# Designing a nanobody against a Bacteroidota sorting domain

A phenylalanine on one strand of the target, flanked by tyrosines and basic side chains, lay at the center of this binding site. The target was a secretion system C-terminal sorting domain-containing protein from Bacteroidota, and the binder was a nanobody. Every structure and outcome here was computed, and none was confirmed by experiment.

Target sequence: MNLNKAIFLVALLTVAHFSYGQFREEGFGHNSPDLIKQVQVYPNPAIEFLSLKFETPQARKVRLTVYNILGNTLEVETEIVDEHEIKLKVKELATGYYFVSVRDEQAGLRGTYKFLKR

Starting nanobody, numbered sequentially rather than by an antibody scheme: EVQLVESGGGLVQPGRSLTLSCAASGFTSDIYVMGWYRQAPGKQRELVAAIDDGNTEYADSVKGRFTISRDNAKNSIYLQMNSLRPEDTALYYCALSVFRPSSDEDEAYIYWGQGTQVTVSS

In silico complex, binder last:
């Protein structure tokens, strides 16, 4: 019935900072698994920081996008800790659930994660 | 097509309880959050409670009185509302927030139920 305005707003507000995640494979298959392997996302719940730790040296190659559960894209400051780790500075986010999209466009890899900010 | 089927609203006296239910169907994403929102006249819609994989979150105004739960087999969530107060009067919406990766651009979507009215009045 209503594909709602949140979808429209997300598409328009991809003024456009990126960000990340990892899915498990489930036999669900668009173009085989295009997932960033073995990403650790912690802590969950998060208070001041959310760390993403990559098994491969992808930290400078990925783009991160944070969404609230209403579908709005949010700008969140990041810090690259080293080749394997990015921290999102989530202290100023309101308490609630968020999605984090991670994309390595050159490798064609992506991942998505949920976290609870407290 | 995504469907959210809500039930459980009504008119009750202060101090009484209600249980809201919502069943979601027609989506295939493994990355989603379900929750309850409410909107009182003249106010913005606000989160009441949300749940995923064992984590829950509540608005401060309902902590200790409301409990969200989920039945994963039925893709259903419930809101037990105890010790209801007149300020809990609102239209309560079930919401399903879904993340869908795509080859062009990732998208986040929210789907809303029709809403069920809860009125707490003498």

Each candidate was made from the best design so far, the reference, and compared with it.

1. D52Y with Y109I seemed to hurt predicted binding. In CDR2, Asp52 had hydrogen-bonded to target Tyr97 and formed a salt bridge with Lys114, while binder Tyr109 had no lasting contact. The candidate could not be placed reliably, perhaps because tyrosine cannot supply that charge pair.

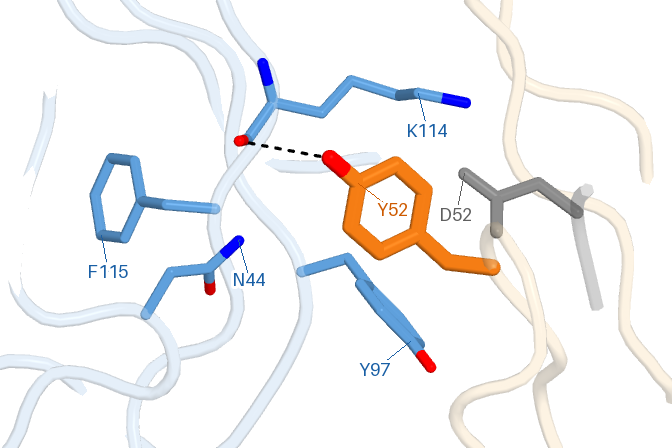
D52Y, with the old side chain gray, the new one orange, and target residues including Tyr97 and Lys114 blue. Throughout, dashed lines are the polar contacts of just the one model drawn; only those that persist from model to model count as bonds in the text.

2. The modeled complex suggested that N55W left binding about the same. This CDR2 residue kept its backbone hydrogen bond to target Tyr97 as the pose shifted, and traded packing against Tyr97 and Leu116 for Asn44 and Pro45. The reference stayed.

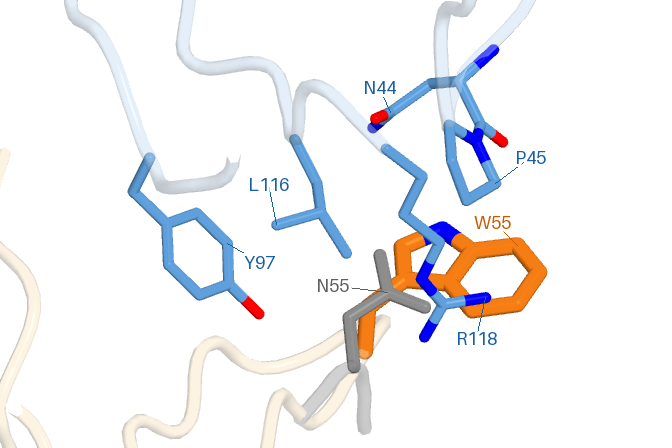
N55W with target Asn44, Pro45, Tyr97 and Leu116.

3. The candidate with D30R, A50Y and T56I was predicted to bind about as well as the reference, and was set aside. Arg30 in CDR1 stayed free, and Ile56 in CDR2 kept the backbone bond to target Arg118. Binder Tyr50 reached beyond target Tyr97 to Ile69 and Gly96, but the pose moved and binder Asn55 lost packing, possibly canceling any gain.

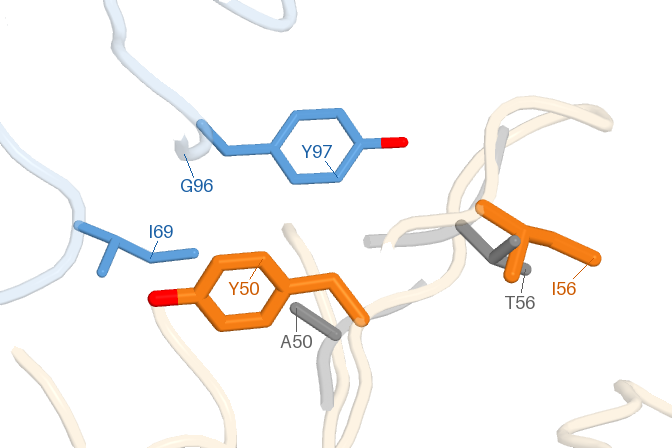
A50Y and T56I with target Ile69, Gly96 and Tyr97.

4. V33Y, A50M and S102E together seemed to hurt predicted binding badly. Binder Val33 and Ala50 had rested against target Tyr97, and the backbone of Ser102 in CDR3 had bonded to target Arg103 and Arg110. Crowding around the tyrosine was plausible, but no dependable pose emerged to show it.

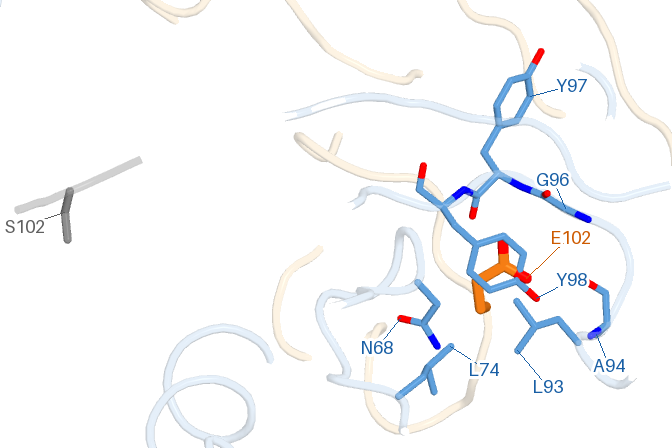
S102E, with the candidate laid onto the earlier pose, and target residues including Asn68, Leu74 and Tyr97.

5. Modeling suggested that N55D with S103D made little difference to binding. Asp103 in CDR3 turned a glancing contact into a salt bridge with target Arg110, while binder Asp55 kept its backbone bond but lost its packing. Neither change was kept.

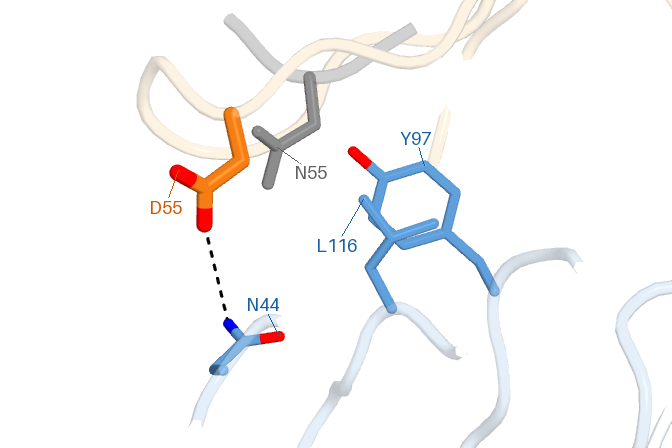
N55D with target Asn44, Tyr97 and Leu116.

6. With I31Y and D106S, the nanobody was predicted to be a far weaker binder. Ile31 in CDR1 had lain against target Phe99, Thr112 and Lys114. Asp106 in CDR3 had bonded to target Tyr67 and Ser101 and paired with Arg103. The new pose was uncertain, and either added bulk or lost charge could have been responsible.

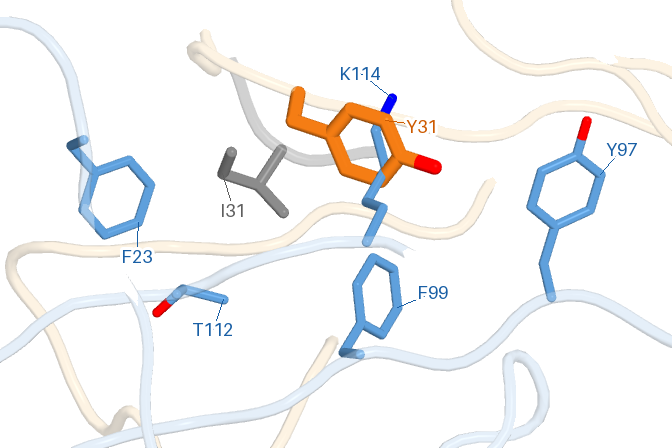
I31Y, with the candidate laid onto the earlier pose, and target Phe99, Thr112 and Lys114.

7. S97E alone seemed to hurt predicted binding severely. Ser97 in CDR3 had nestled against target Ile69 and Phe99, hydrogen-bonding to the Ile69 backbone. Glutamate gave no trustworthy pose, probably because a long, charged side chain suited this snug, largely nonpolar spot poorly.

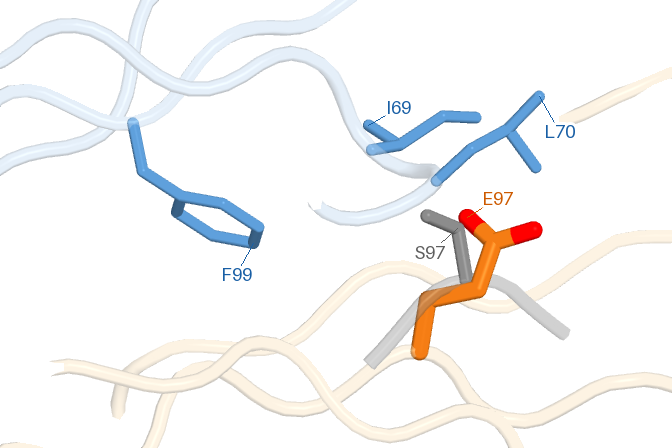
S97E with target Ile69, Leu70 and Phe99.

8. The modeled complex suggested that A108V tightened binding. Ala108 in CDR3 had touched only target Tyr67, whereas valine also reached Gly71 and Phe99. Its extra methyl groups likely filled spare room beside the aromatic rings. Although the pose shifted and binder Asn55 lost its packing against target Tyr97, this candidate became the reference.

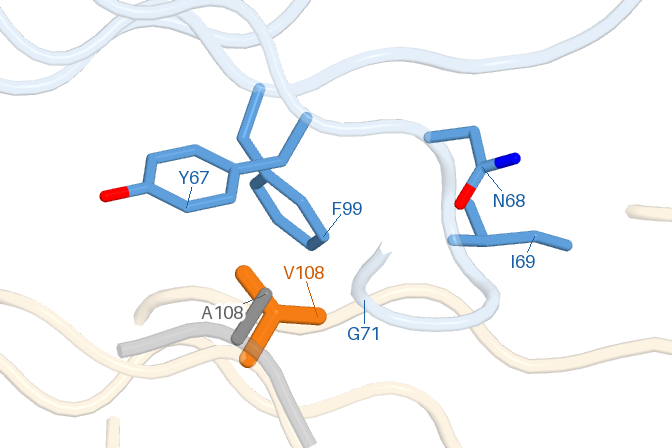
A108V with target Tyr67, Gly71 and Phe99.

9. As a variant of that reference, T56M was predicted to be about equally effective, and was not retained. This CDR2 position bonded to target Arg118 through its backbone, which methionine supplied just as threonine and isoleucine had.

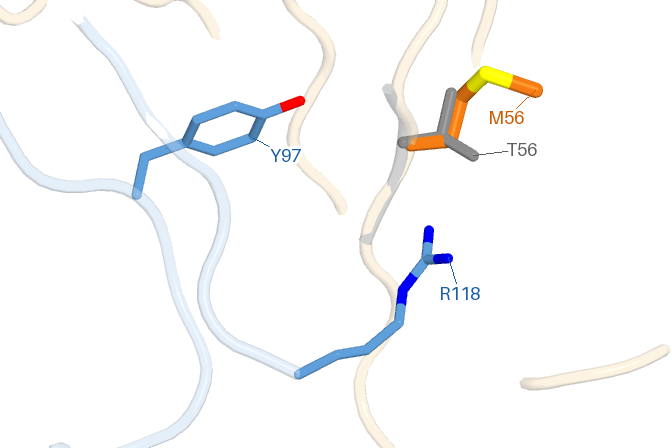
T56M, with the old binder laid onto the new pose, and target Tyr97 and Arg118.

10. P101S with Y109K, both in CDR3, seemed to help predicted binding. Pro101 had only grazed the target, but serine hydrogen-bonded to target Arg103 and, through its backbone, to Arg110. Binder Ser103 and Glu105 gained backbone bonds to Arg103, and binder Asp106 gained a bond to target Tyr67, though binder Ser102 lost its bond to Arg110. Position 109 still made no stable contact, so the serine was the likelier cause, although it was not tested alone. Both changes were carried forward.

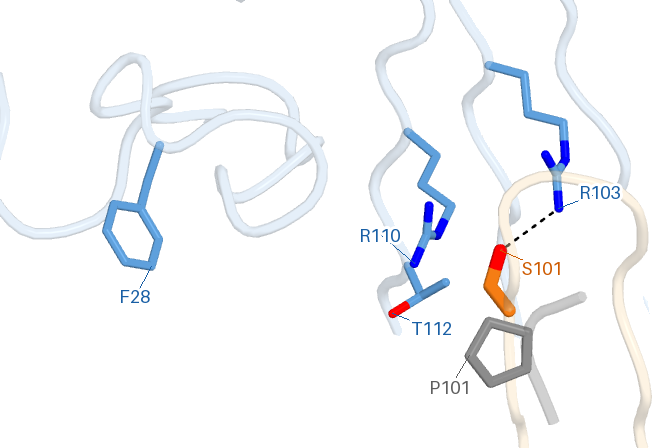
P101S with target Phe28, Arg103 and Arg110.

11. The modeled complex suggested that I110M did not appreciably change binding. Both side chains at this CDR3 position leaned on target Leu70, apparently offering similar nonpolar surfaces. Isoleucine stayed.

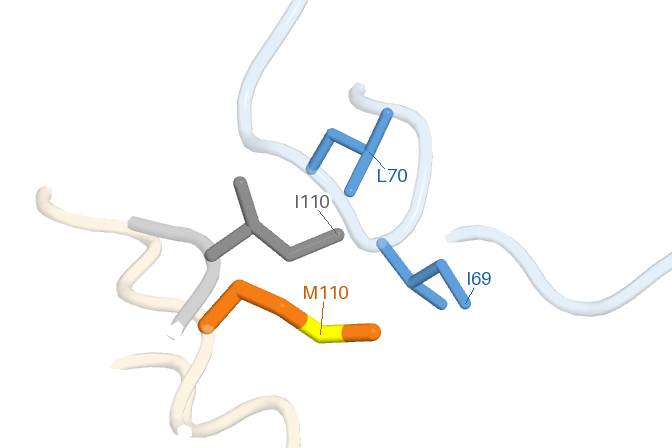
I110M with target Ile69 and Leu70.

12. The candidate carrying N55D and S103P was predicted to roughly match the reference, and was not adopted. Binder Pro103 kept the backbone bond to target Arg103 and added packing against Arg110, while binder Asp55 lost contact with target Pro45. The effects may have offset each other, or both may have been small.

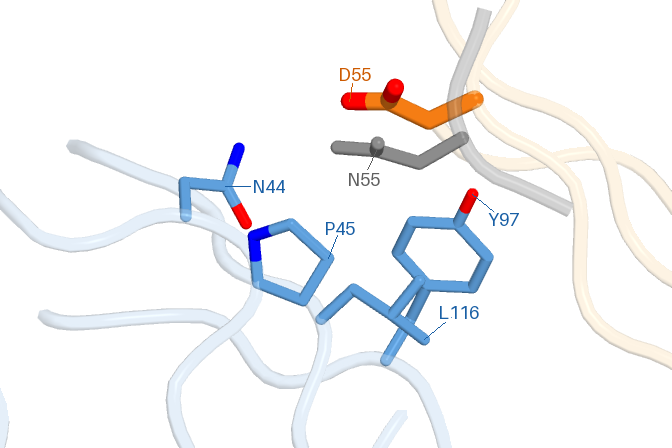
N55D with target Asn44, Pro45 and Tyr97.

13. S97D, S101D and D106L, all in CDR3, seemed to hurt predicted binding greatly. Asp101 gained salt bridges to target Arg103 and Arg110 in a shifted pose. However, binder Asp97 lost the bond to the target's Ile69 backbone, and binder Leu106 gave up hydrogen bonds to target Tyr67 and Ser101 and the salt bridge to Arg103. The new charge pairs apparently could not cover those losses.

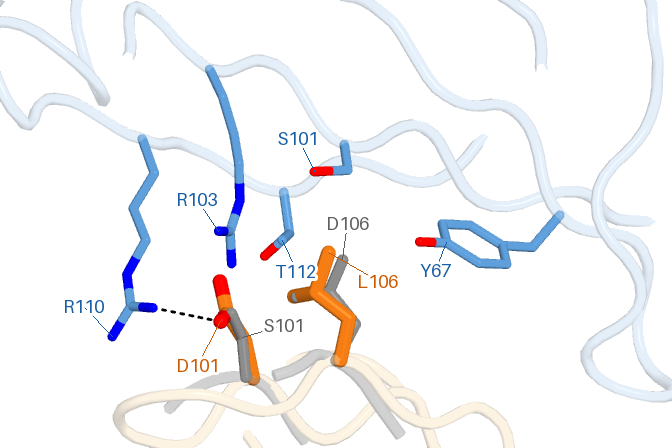
S101D and D106L, with the old binder laid onto the new pose, and target Tyr67, Arg103 and Arg110.

14. Modeling suggested that G54R, S102T and S103P together tightened binding. Arg54 in CDR2 only brushed target Leu12 and Asn44, where glycine had made no regular contact. Binder Thr102 and Pro103 kept their backbone bonds to target Arg103, and the proline again met Arg110. As the pose shifted, binder Asp53 paired with target Lys114, and binder Asn55 engaged target Asn44 and Leu116. No change could be credited alone, and all three entered the reference.

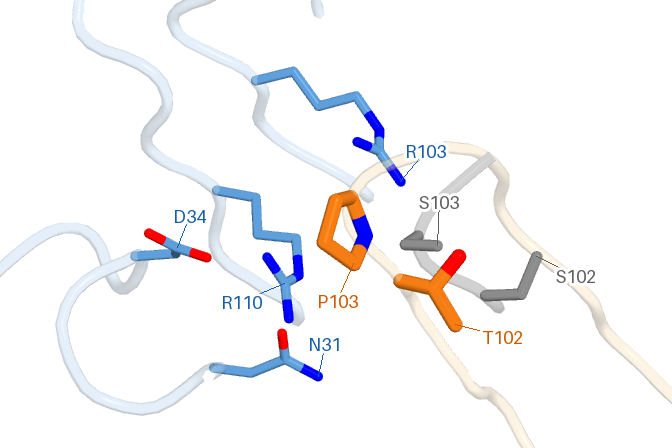
S103P and S102T with target Asp34, Arg103 and Arg110.

15. As a variant of the reference, D52N was predicted to be a far weaker binder. Asparagine still touched target Tyr97 but lost both the packing and the salt bridge with Lys114, and binder Asn55 and Phe99 lost some packing as the pose moved. Because asparagine is nearly the size of aspartate, the missing charge was the likely cause.

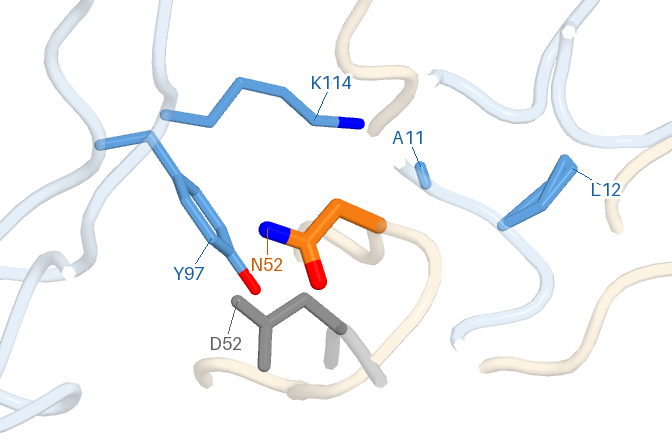
D52N with target Tyr97 and Lys114.

16. S97I, F99V and D106E in CDR3 seemed to weaken predicted binding sharply. Ile97 lacked the hydroxyl that had bonded to target Ile69. Binder Val99 no longer reached target Tyr67, Val100 or Ser101, as the ring had. Binder Glu106 preserved the salt bridge to target Arg103, but the pose shifted and binder Ser101 lost its bonds to the target arginines. Any of the three could have contributed.

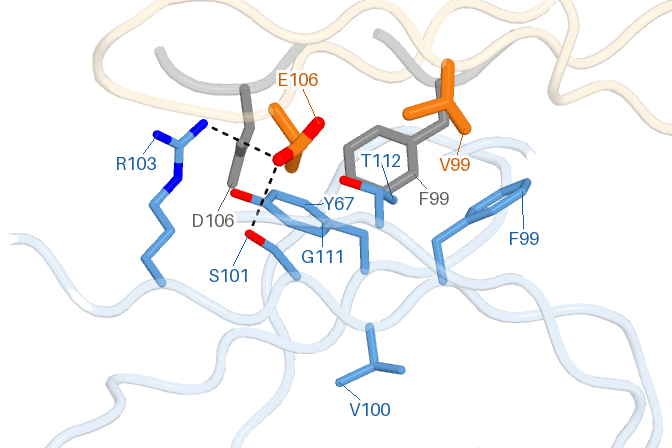
D106E and F99V with target Tyr67, Phe99, Ser101, Arg103 and Thr112.

17. The modeled complex suggested that P103Q with E105Y left binding about where it was, so the reference stood. Packing against target Arg110 was lost, but both CDR3 positions still held target Arg103 through their backbones, which probably explained the tolerance.

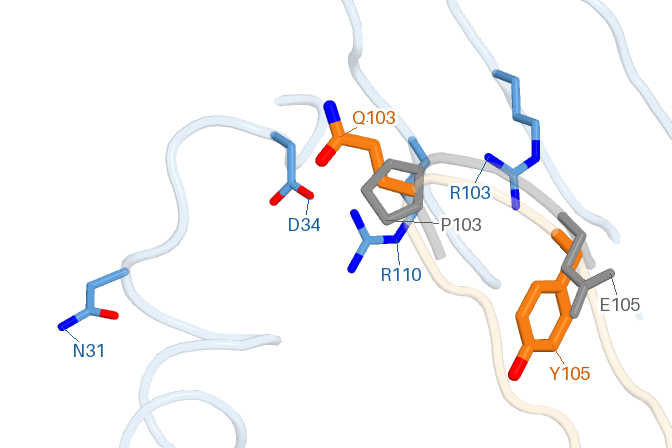
P103Q and E105Y with target Asp34, Arg103 and Arg110.

The best design was candidate 14, which carried G54R, P101S, S102T, S103P, A108V and Y109K. It was predicted to bind far better than the starting nanobody, with a confidently modeled interface.

Final sequence: EVQLVESGGGLVQPGRSLTLSCAASGFTSDIYVMGWYRQAPGKQRELVAAIDDRNTEYADSVKGRFTISRDNAKNSIYLQMNSLRPEDTALYYCALSVFRSTPDEDEVKIYWGQGTQVTVSS

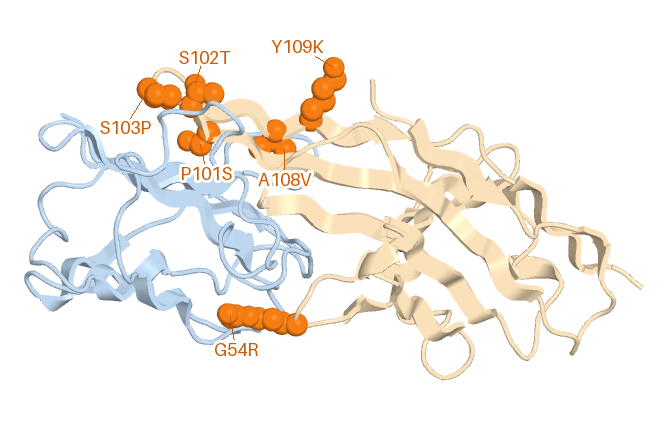
The whole final complex, with the target pale blue, the binder pale orange, and side chains that differ from the start as orange spheres.

What, then, did this target want from a binder? The predictions favored nonpolar cover over target Tyr67, Leu70, Tyr97 and Phe99, supplied by binder Ile31, Val33, Phe99, Val108 and Ile110. Valine did better than alanine at 108, and methionine also served at 110. Around that core, they favored a negative charge at binder position 52 facing target Lys114, and a small hydrogen-bonding serine at 97 beside target Ile69. Combined changes pointed less firmly to binder Ser101 and Asp106 against target Arg103, and to the grouping of binder Arg54, Thr102 and Pro103.

Binder positions 55, 56, 103 and 105, which bonded through their backbones, tolerated quite different side chains. The predictions argued most directly against neutralizing binder Asp52 or enlarging Ser97, and more tentatively against adding bulk at 31 or 33, shrinking the ring at 99, or replacing Asp106.